The site on Maturase K from Rotaria sp. Silwood1 posed a problem of mixed chemistry. Phenylalanines and aliphatic side chains, spread over helix, strand and loop, lay among charged residues, so a binder had to cover a greasy surface without burying polar groups unpaired. The binder was a 124-residue nanobody, numbered here sequentially rather than by an antibody scheme. Every structure and outcome below was computed, and none was measured.

Target sequence: MNDKIPFEHKLFNVISEDFPFLEFLRICNHYSPKTKEHSLTLITFPYLTLLDLQDAHDDYAELFLLKKNVHLPRLLNLSVQYKSLITITNNFTNDAMDLNSSKLKSLCVCQPFVSPENFHEYFPLL

Starting nanobody: QVQLVESGGGSVQAGGSLRLSCAASGSIYDIVLMAWFRQAPGKGREGVAVIGFVIGYADAVKGRFTISQDNAKNTLYLQMNSLKPEDTAMYYCAAIGRKSFEINYGGGSRLWYWGQGTQVTVSS

The predicted pose of the binder on its target:
Amino acid sequence: MNDKIPFEHKLFNVISEDFPFLEFLRICNHYSPKTKEHSLTLITFPYLTLLDLQDAHDDYAELFLLKKNVHLPRLLNLSVQYKSLITITNNFTNDAMDLNSSKLKSLCVCQPFVSPENFHEYFPLL
Amino acid sequence: QVQLVESGGGSVQAGGSLRLSCAASGSIYDIVLMAWFRQAPGKGREGVAVIGFVIGYADAVKGRFTISQDNAKNTLYLQMNSLKPEDTAMYYCAAIGRKSFEINYGGGSRLWYWGQGTQVTVSS
């Protein structure tokens, strides 16, 4: 299958409707969506516990980790590039309540990084 | 267009194993997701496992079924272990292509290409 084609936001909505039970999602796609759709419908994965974004374009991290886009009430484990953390937190200056990160028990970042002083605002259980 | 042909169904006793196969042909480079669905008599079609940029399993099959694909052969597999009588169903291979998603906006099962199905029967 060709992973060089971007995943559009509508695709994730179809998956959430047809597979609401998903507990694990891994995105392997380096291509940004071509359209930024206005979605009036919040995408919900009520049972998703593990999200792997290590091989994903930053736009997928922005989609899934902002509460305004996707509701992930049971997310426990996140794997992500450090660059993506910088992007979704606006270099750790935005409101931590906007992110799907408050219940994480595990955060895997492949690149070495120095935690900022306010890191626990975003990841309180780490 | 995408054509999907399932094989590997059959009858087995409880506790047994089967491996389903699905050969994909046609516009296969547009495929972004493949899945197995099943439909038991008198029930609706339900998702069993999905693979592509995601991987996921219905709770009823988690730990017993494994979805996989062989991109060199354009083939989707479902390894079904520790089979139970409640796994008895018609099993369907399904795929979503990027173009059919963009063209066939409306959601639901209309976005999936479907195979003909293969019967799995598990006796006690």
């Amino acid at each position: 299958m060709n992973d060089k084609i971007p995943f559009e936001h509508k695709l994730f909505n179809v998956i959430s409707e047809d597979f609401p039970f998903l507990e694990f999602l891994r995105i392997c796609n380096h291509y940004s969506p071509k359209t930024k759709e206005h979605s009036l419908t919040l995408i919900t994965f009520p049972y998703l516990t593990l999200l792997d974004l290590q091989d994903a374009h930053d736009d997928y991290a922005e989609l899934f980790l902002l509460k305004k886009n996707v509701h992930l009430p049971r997310l426990l484990n996140l794997s992500v590039q450090y660059k993506s953390l910088i992007t979704i937190t606006n270099n750790f200056t935005n409101d931590a309540m906007d992110l799907n990160s408050s219940k994480l028990k595990s955060l895997c970042v492949c690149q070495p990084f120095v935690s900022p002083e306010n890191f626990h605002e975003y990841f309180p259980l780490l | 267009q995408v054509q999907l042909v399932e094989s590997g169904g059959g009858s087995v006793q409880a506790g047994g194993s089967l491996r389903l196969s699905c050969a994909a042909s046609g516009s296969i480079y547009d495929i972004v997701l493949m899945a197995w669905f099943r439909q038991a008599p008198g029930k609706g079609r339900e998702g069993v496992a999905v693979i592509g940029f995601v991987i996921g399993y219905a709770d009823a099959v988690k730990g017993r079924f494994t979805i996989s694909q062989d991109n060199a052969k354009n083939t989707l597999y479902l390894q079904m272990n520790s089979l139970k009588p409640e796994d008895t169903a018609m099993y369907y291979c399904a795929a979503i292509g990027r173009k059919s998603f963009e063209i066939n906006y409306g959601g639901g099962s209309r976005l999936w290409y479907w195979g003909q199905g293969t019967q799995v029967t598990v006796s006690s």

Each round altered the baseline, meaning the best design up to that point, and was compared with it. Residues belong to the nanobody unless identified as the target's.

## Round 1: V50Y

V50 in CDR2, which rested against target F19, was changed to tyrosine. The variant ranked lower and was dropped. It could not be placed reliably on the target, possibly because the ring needed more room than the valine had occupied.

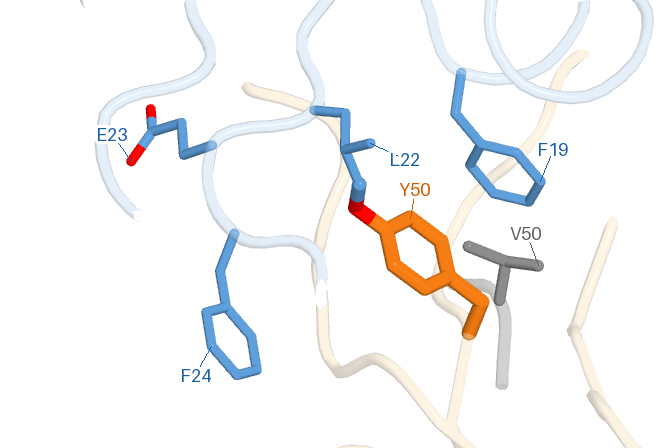
V50Y is shown with target F19, L22, E23 and F24, with the old side chain in gray, the new one in orange and target residues in blue. These views use one predicted model apiece and draw its polar contacts as dashes; the text counts only contacts that most of the models share.

## Round 2: L33F

L33F put an aromatic ring in CDR1, where leucine had contacted I15 on the target helix. It underperformed in silico, so leucine stayed. No dependable binding geometry emerged, and one possible cause was crowding of the helix by the rigid ring.

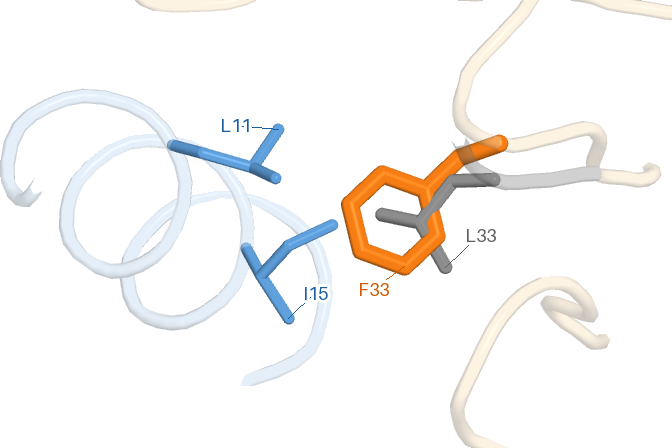
L33F is shown beside target L11 and I15.

## Round 3: F101I

In CDR3, F101I replaced a ring that lay against target K10, L11 and V14. This design ranked higher and became the baseline. The isoleucine kept target L11 and reached target E8, giving up the other two partners. An aliphatic side chain may have fitted this surface more easily than a flat ring.

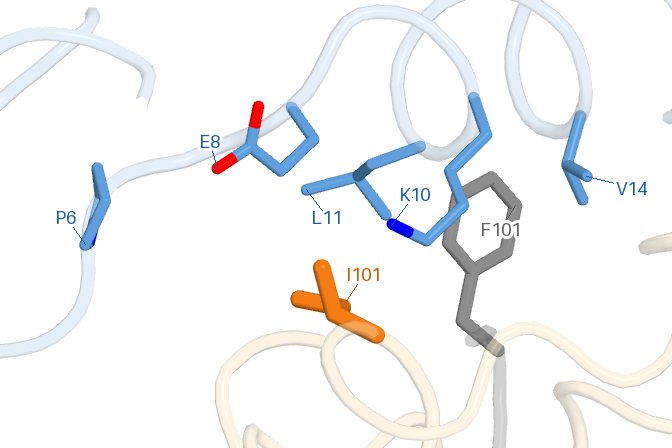
F101I is shown with target P6, E8, K10, L11 and V14.

## Round 4: F53K

F53K introduced a charge in CDR2, where phenylalanine had nestled among target F7, L11, F12 and I15. The result was a far poorer predicted binder and was discarded. Its placement was uncertain, probably because lysine removed a broad nonpolar contact and would be costly to bury in that cluster.

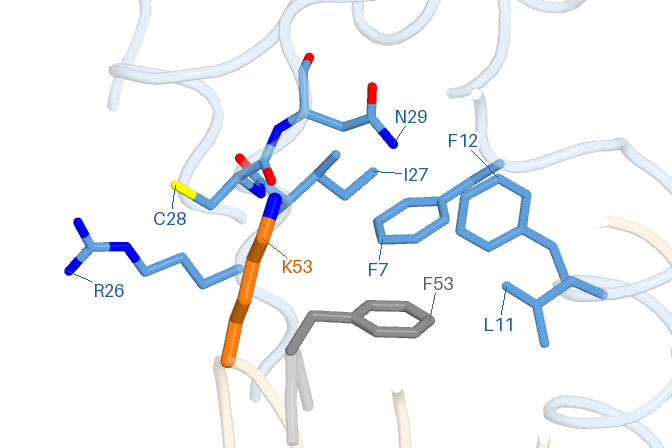
F53K is laid onto the earlier design's pose, near target F7, L11, F12 and R26.

## Round 5: G107P

G107 in CDR3, which only grazed target V14, was changed to proline. The ranking was essentially unchanged, and glycine was retained. Proline made no persistent contact with the target, suggesting a peripheral position that tolerated a stiffer backbone without profiting from it.

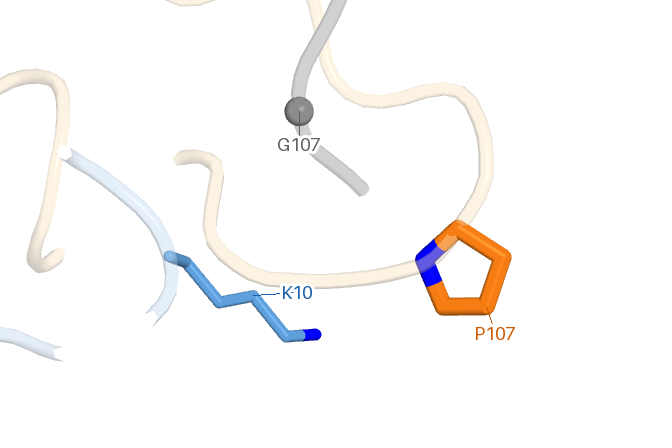
G107P is shown near target K10, with the old binder laid onto the new pose.

## Round 6: I101M/N104V

Two CDR3 residues changed together: I101 had contacted target E8 and L11, while N104 had brushed target K10. The pair outperformed the baseline in silico and was carried forward.

M101 lay against target I5, F7 and L11, and V104 met target K10 through both packing and a backbone hydrogen bond. Elsewhere, I55 gained a main-chain hydrogen bond with target F24, and Y105 gained contact with target I5 and a hydrogen bond to the backbone of target P6. Flexible methionine may have reached further across the target's nonpolar N-terminal loop, but neither change could be credited alone.

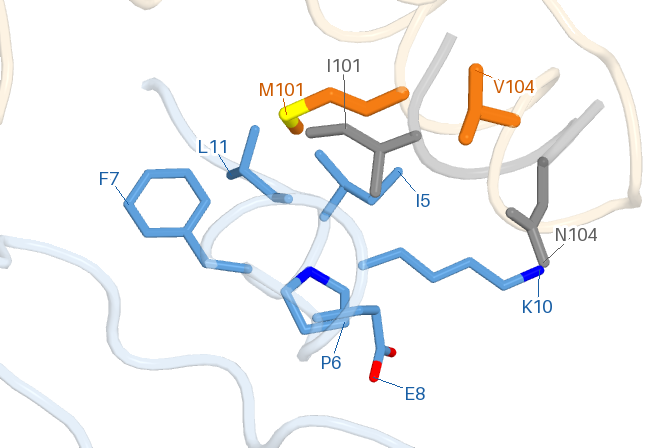
I101M/N104V is shown with target I5, P6, F7, E8, K10 and L11.

## Round 7: L111F

L111F enlarged a CDR3 side chain that sat on target L11 and V14. The change was expected to hurt binding and was not kept. Phenylalanine touched target K10 and V14, while the I55 backbone bond to target F24 disappeared and both E102 and Y105 lost target I5. These scattered losses suggested that the ring disturbed how the nanobody was seated.

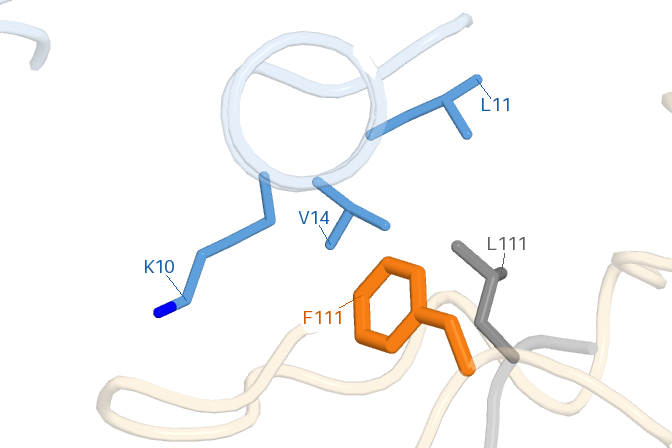
L111F is shown with target K10, L11 and V14.

## Round 8: M101L/W112E

This round altered M101, which contacted target I5, F7 and L11, and W112, also in CDR3, which hydrogen-bonded to target D18 and leaned on target F19. The variant ranked far lower and was set aside. It gave no trustworthy model of the complex. Replacing a hydrogen-bond donor with a negative charge beside target D18 was a plausible cause, although the leucine's share could not be separated.

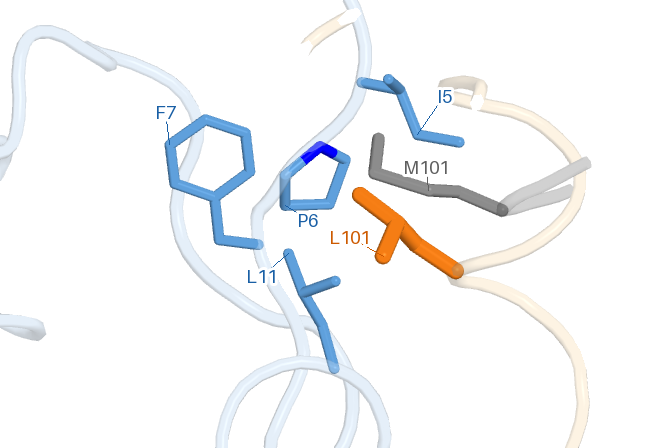
M101L is laid onto the earlier design's pose, with target I5, P6, F7 and L11.

## Round 9: W112Y

W112Y exchanged the indole that engaged target D18 and F19 for a phenol. The variant was a better predicted binder and took over as the baseline. Y112 preserved the hydrogen bond to target D18 and packed against target V14 and D18. The smaller ring probably fitted well against the helix while still offering the carboxylate a donor.

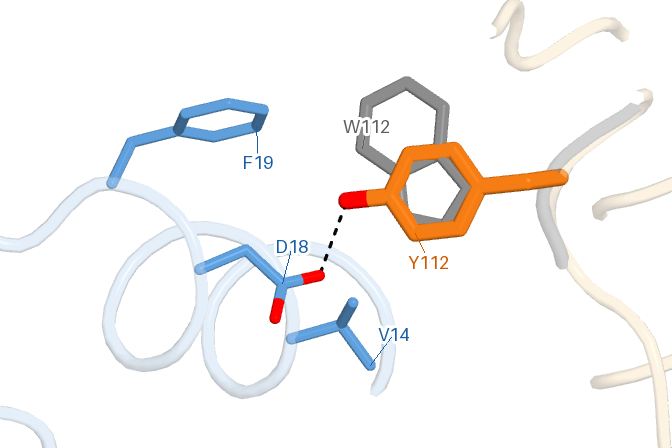
W112Y is shown with target V14, D18 and F19.

## Round 10: Y112F

Y112F removed the hydroxyl from the tyrosine that touched target V14 and bonded to target D18. It underperformed by a wide margin in silico, and tyrosine stayed. Phenylalanine contacted target V14 and F19 but no longer engaged target D18, and Y105 lost target I5. Because tryptophan and tyrosine can both donate a hydrogen bond and phenylalanine cannot, that bond appeared to be central at this position.

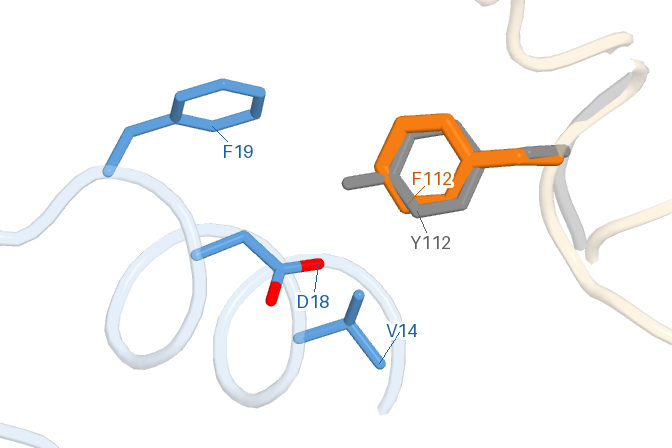
Y112F is shown beside target V14, D18 and F19.

## Round 11: Y29V

Y29 in CDR1, which had no lasting contact with the target, was changed to valine. The design ranked about level with the baseline and was not adopted. Valine likewise stayed off the target, consistent with a position outside the interface. L111 picked up target L11, with no evident benefit.

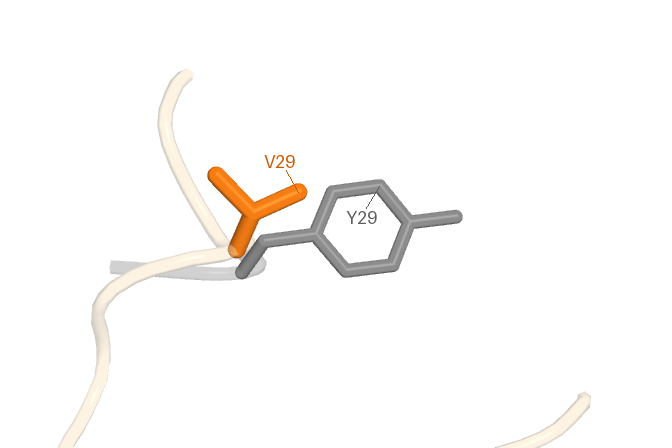
Y29V is shown with no target residue close enough to be drawn.

## Round 12: F53L/Y57M

Both changes fell in CDR2. F53 had contacted target F7, L11 and I15 and shared a backbone hydrogen bond with target R26, whereas Y57 had only skimmed target F21. Together they ranked lower, leaving the baseline in place.

L53 kept the backbone bond and target F7, but traded the helix contacts for target L25 and I27. M57 remained marginal. V54 gained target I15, L111 gained target L11 and I55 formed a backbone bond with target E23, while Y105 lost its bond to target P6. Loss of the ring from the helix may have outweighed the gains, though the two changes were not tested separately.

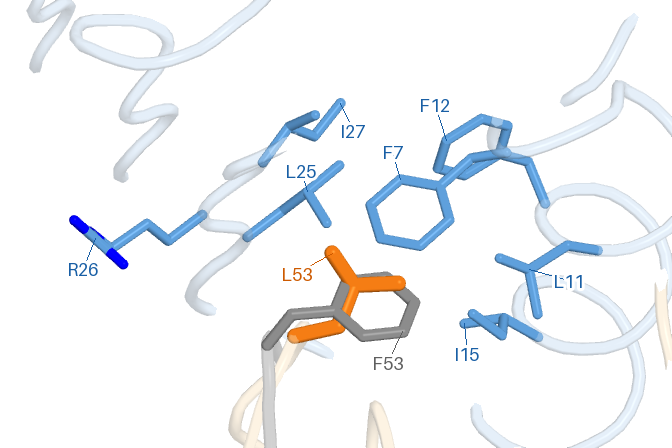
F53L is shown with target F7, L11, F12, I15, L25, R26 and I27.

## Round 13: G56S

G56S added a small polar side chain in CDR2, where glycine lightly touched target F21 and L22. It was expected to hurt binding severely and was rejected. The nanobody found no well-defined position on the target. Glycine may have been needed for a close approach, or for a backbone conformation that other residues adopt poorly.

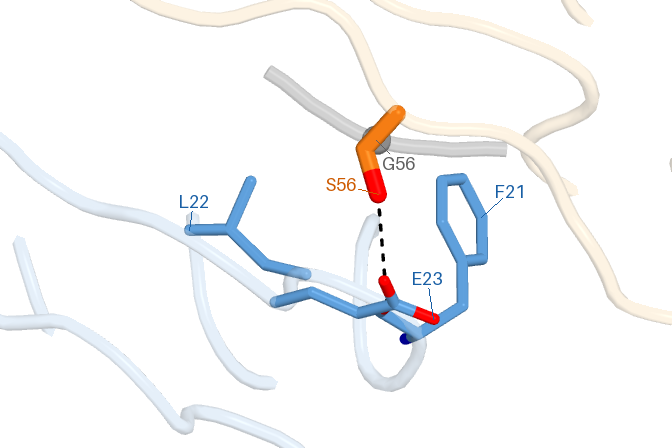
G56S is shown with target F21, L22 and E23.

## Round 14: Y57L

Y57, in glancing contact with target F21, was changed to leucine. The variant outperformed the baseline in silico and replaced it. L57 still hardly met target F21, so its own contacts did not explain the result. Nearby, V54 gained target I15 and I55 gained a backbone bond with target E23, while in CDR3 R98 lost target I5. CDR2 may have settled better along the target strand, although the same gains had not been enough in round 12.

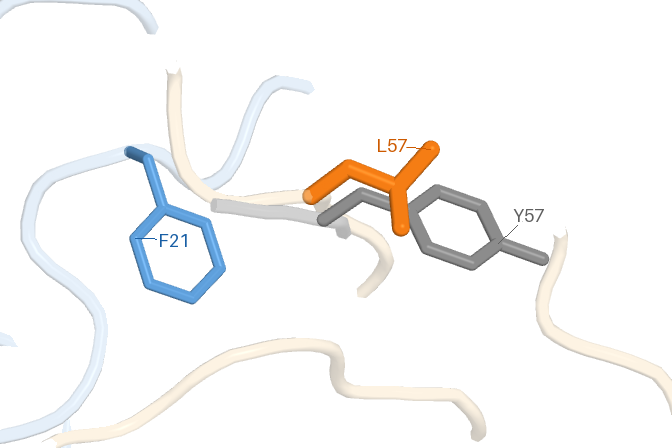
Y57L is shown beside target F21.

## Round 15: F53K

F53K was tried on the updated baseline, where the ring contacted target F7, L11 and I15 and the backbone bonded to target R26. The design ranked far lower and was dropped.

The modelled nanobody shifted, with K53 against target D3, F7, C28 and N29 and backbone-bonded to the last two. I55 exchanged its bond with target E23 for one with target R26, V54 left target I15 and L22 for target F7, and L33 gained target L11. CDR2 seemed to have slid along the strand, perhaps because the charge was poorly tolerated against the nonpolar helix face.

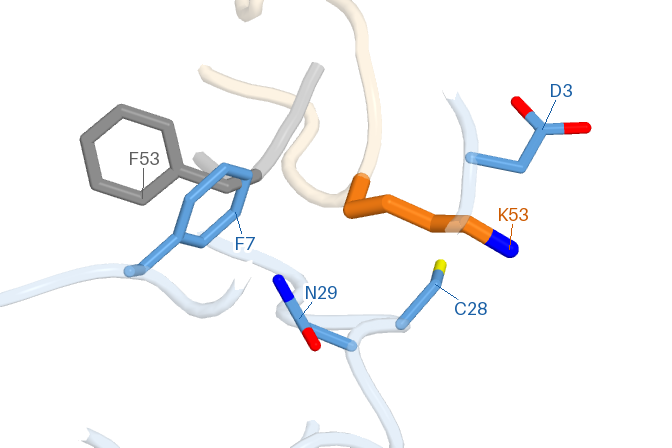
F53K is shown with target D3, F7, C28 and N29, with the old binder laid onto the new pose.

## Round 16: G56I

G56I placed a branched, nonpolar side chain where glycine just reached target F21, L22 and E23. This was a much poorer predicted binder, so glycine remained. No reliable complex was obtained. Since serine had fared similarly, the difficulty probably lay in having a side chain here at all, whatever its polarity.

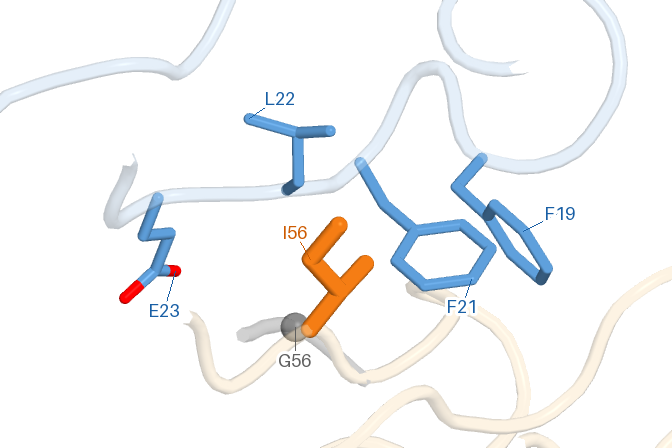
G56I is laid onto the earlier design's pose, with target F19, F21, L22 and E23.

## Round 17: V104A

V104A trimmed the CDR3 side chain that rested on target K10. It made no appreciable difference to the ranking, and valine was kept. Alanine lost the packing but made a backbone hydrogen bond to the same lysine, suggesting that side-chain bulk mattered little here.

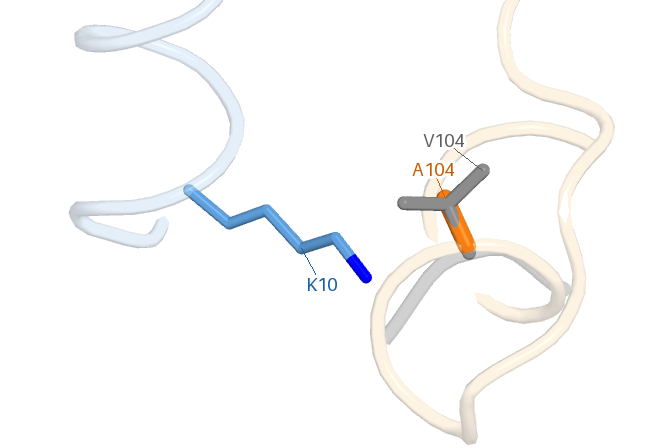
V104A is shown beside target K10.

## Round 18: L33G

L33G removed the CDR1 side chain that contacted target I15. The variant underperformed heavily in silico and was discarded. Glycine made no stable contact, and F53, V54 and I96 lost target F7, I15 and L11, respectively. Taken with L33F, this suggested that leucine filled a space of limited size and supported the packing around it.

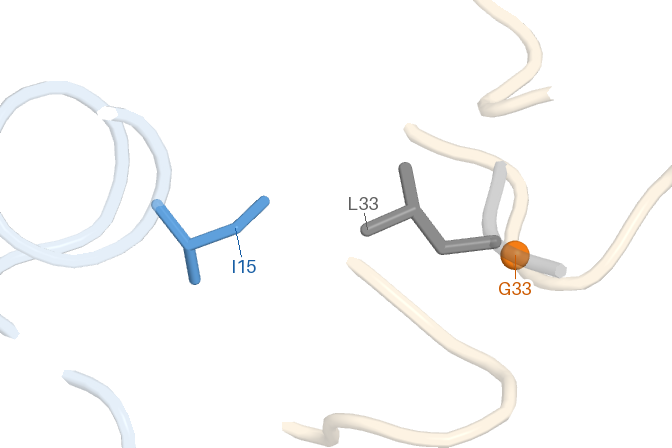
L33G is shown beside target I15.

## The final design and the target's preferences

The best design was the baseline established in round 14. It carried Y57L/F101M/N104V/W112Y relative to the starting nanobody, ranked far higher than that design, and had a confidently predicted interface.

Final nanobody: QVQLVESGGGSVQAGGSLRLSCAASGSIYDIVLMAWFRQAPGKGREGVAVIGFVIGLADAVKGRFTISQDNAKNTLYLQMNSLKPEDTAMYYCAAIGRKSMEIVYGGGSRLYYWGQGTQVTVSS

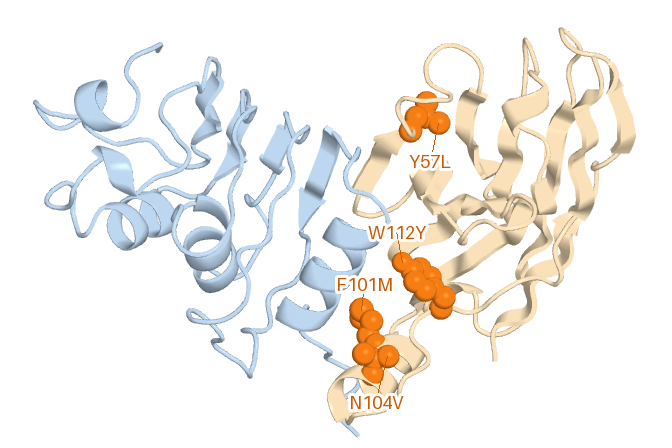
The whole final complex is shown with the target in pale blue, the binder in pale orange and the side chains that differ from the start as orange spheres.

The predictions favored a closely fitted nonpolar core. It included an aromatic F53 against target F7, L11 and I15, a medium-sized L33 on target I15, and leucine rather than phenylalanine at 111 on target V14. A35, F37 and a compact V50 surrounded target F19. At 101, isoleucine was preferred to phenylalanine, and methionine did better still when accompanied by V104.

Polar contacts completed the modelled interface. The backbone of F53 and I55 paired with target E23, F24 and R26, K62 formed a salt bridge with target E23, and Y105 bonded to the backbone of target P6 and E8. Beside the paired strand, the predictions favored glycine at 56 and leucine over tyrosine at 57. At 112 they favored an aromatic hydrogen-bond donor for target D18, with tyrosine the best of those tried.

Positions 29, 104 and 107 were indifferent to the single changes tested. The changes to avoid, on these predictions, were a lysine at 53, a side chain at 56, loss of the donor at 112, removal of the side chain at 33, and aromatic bulk at 33, 50 or 111.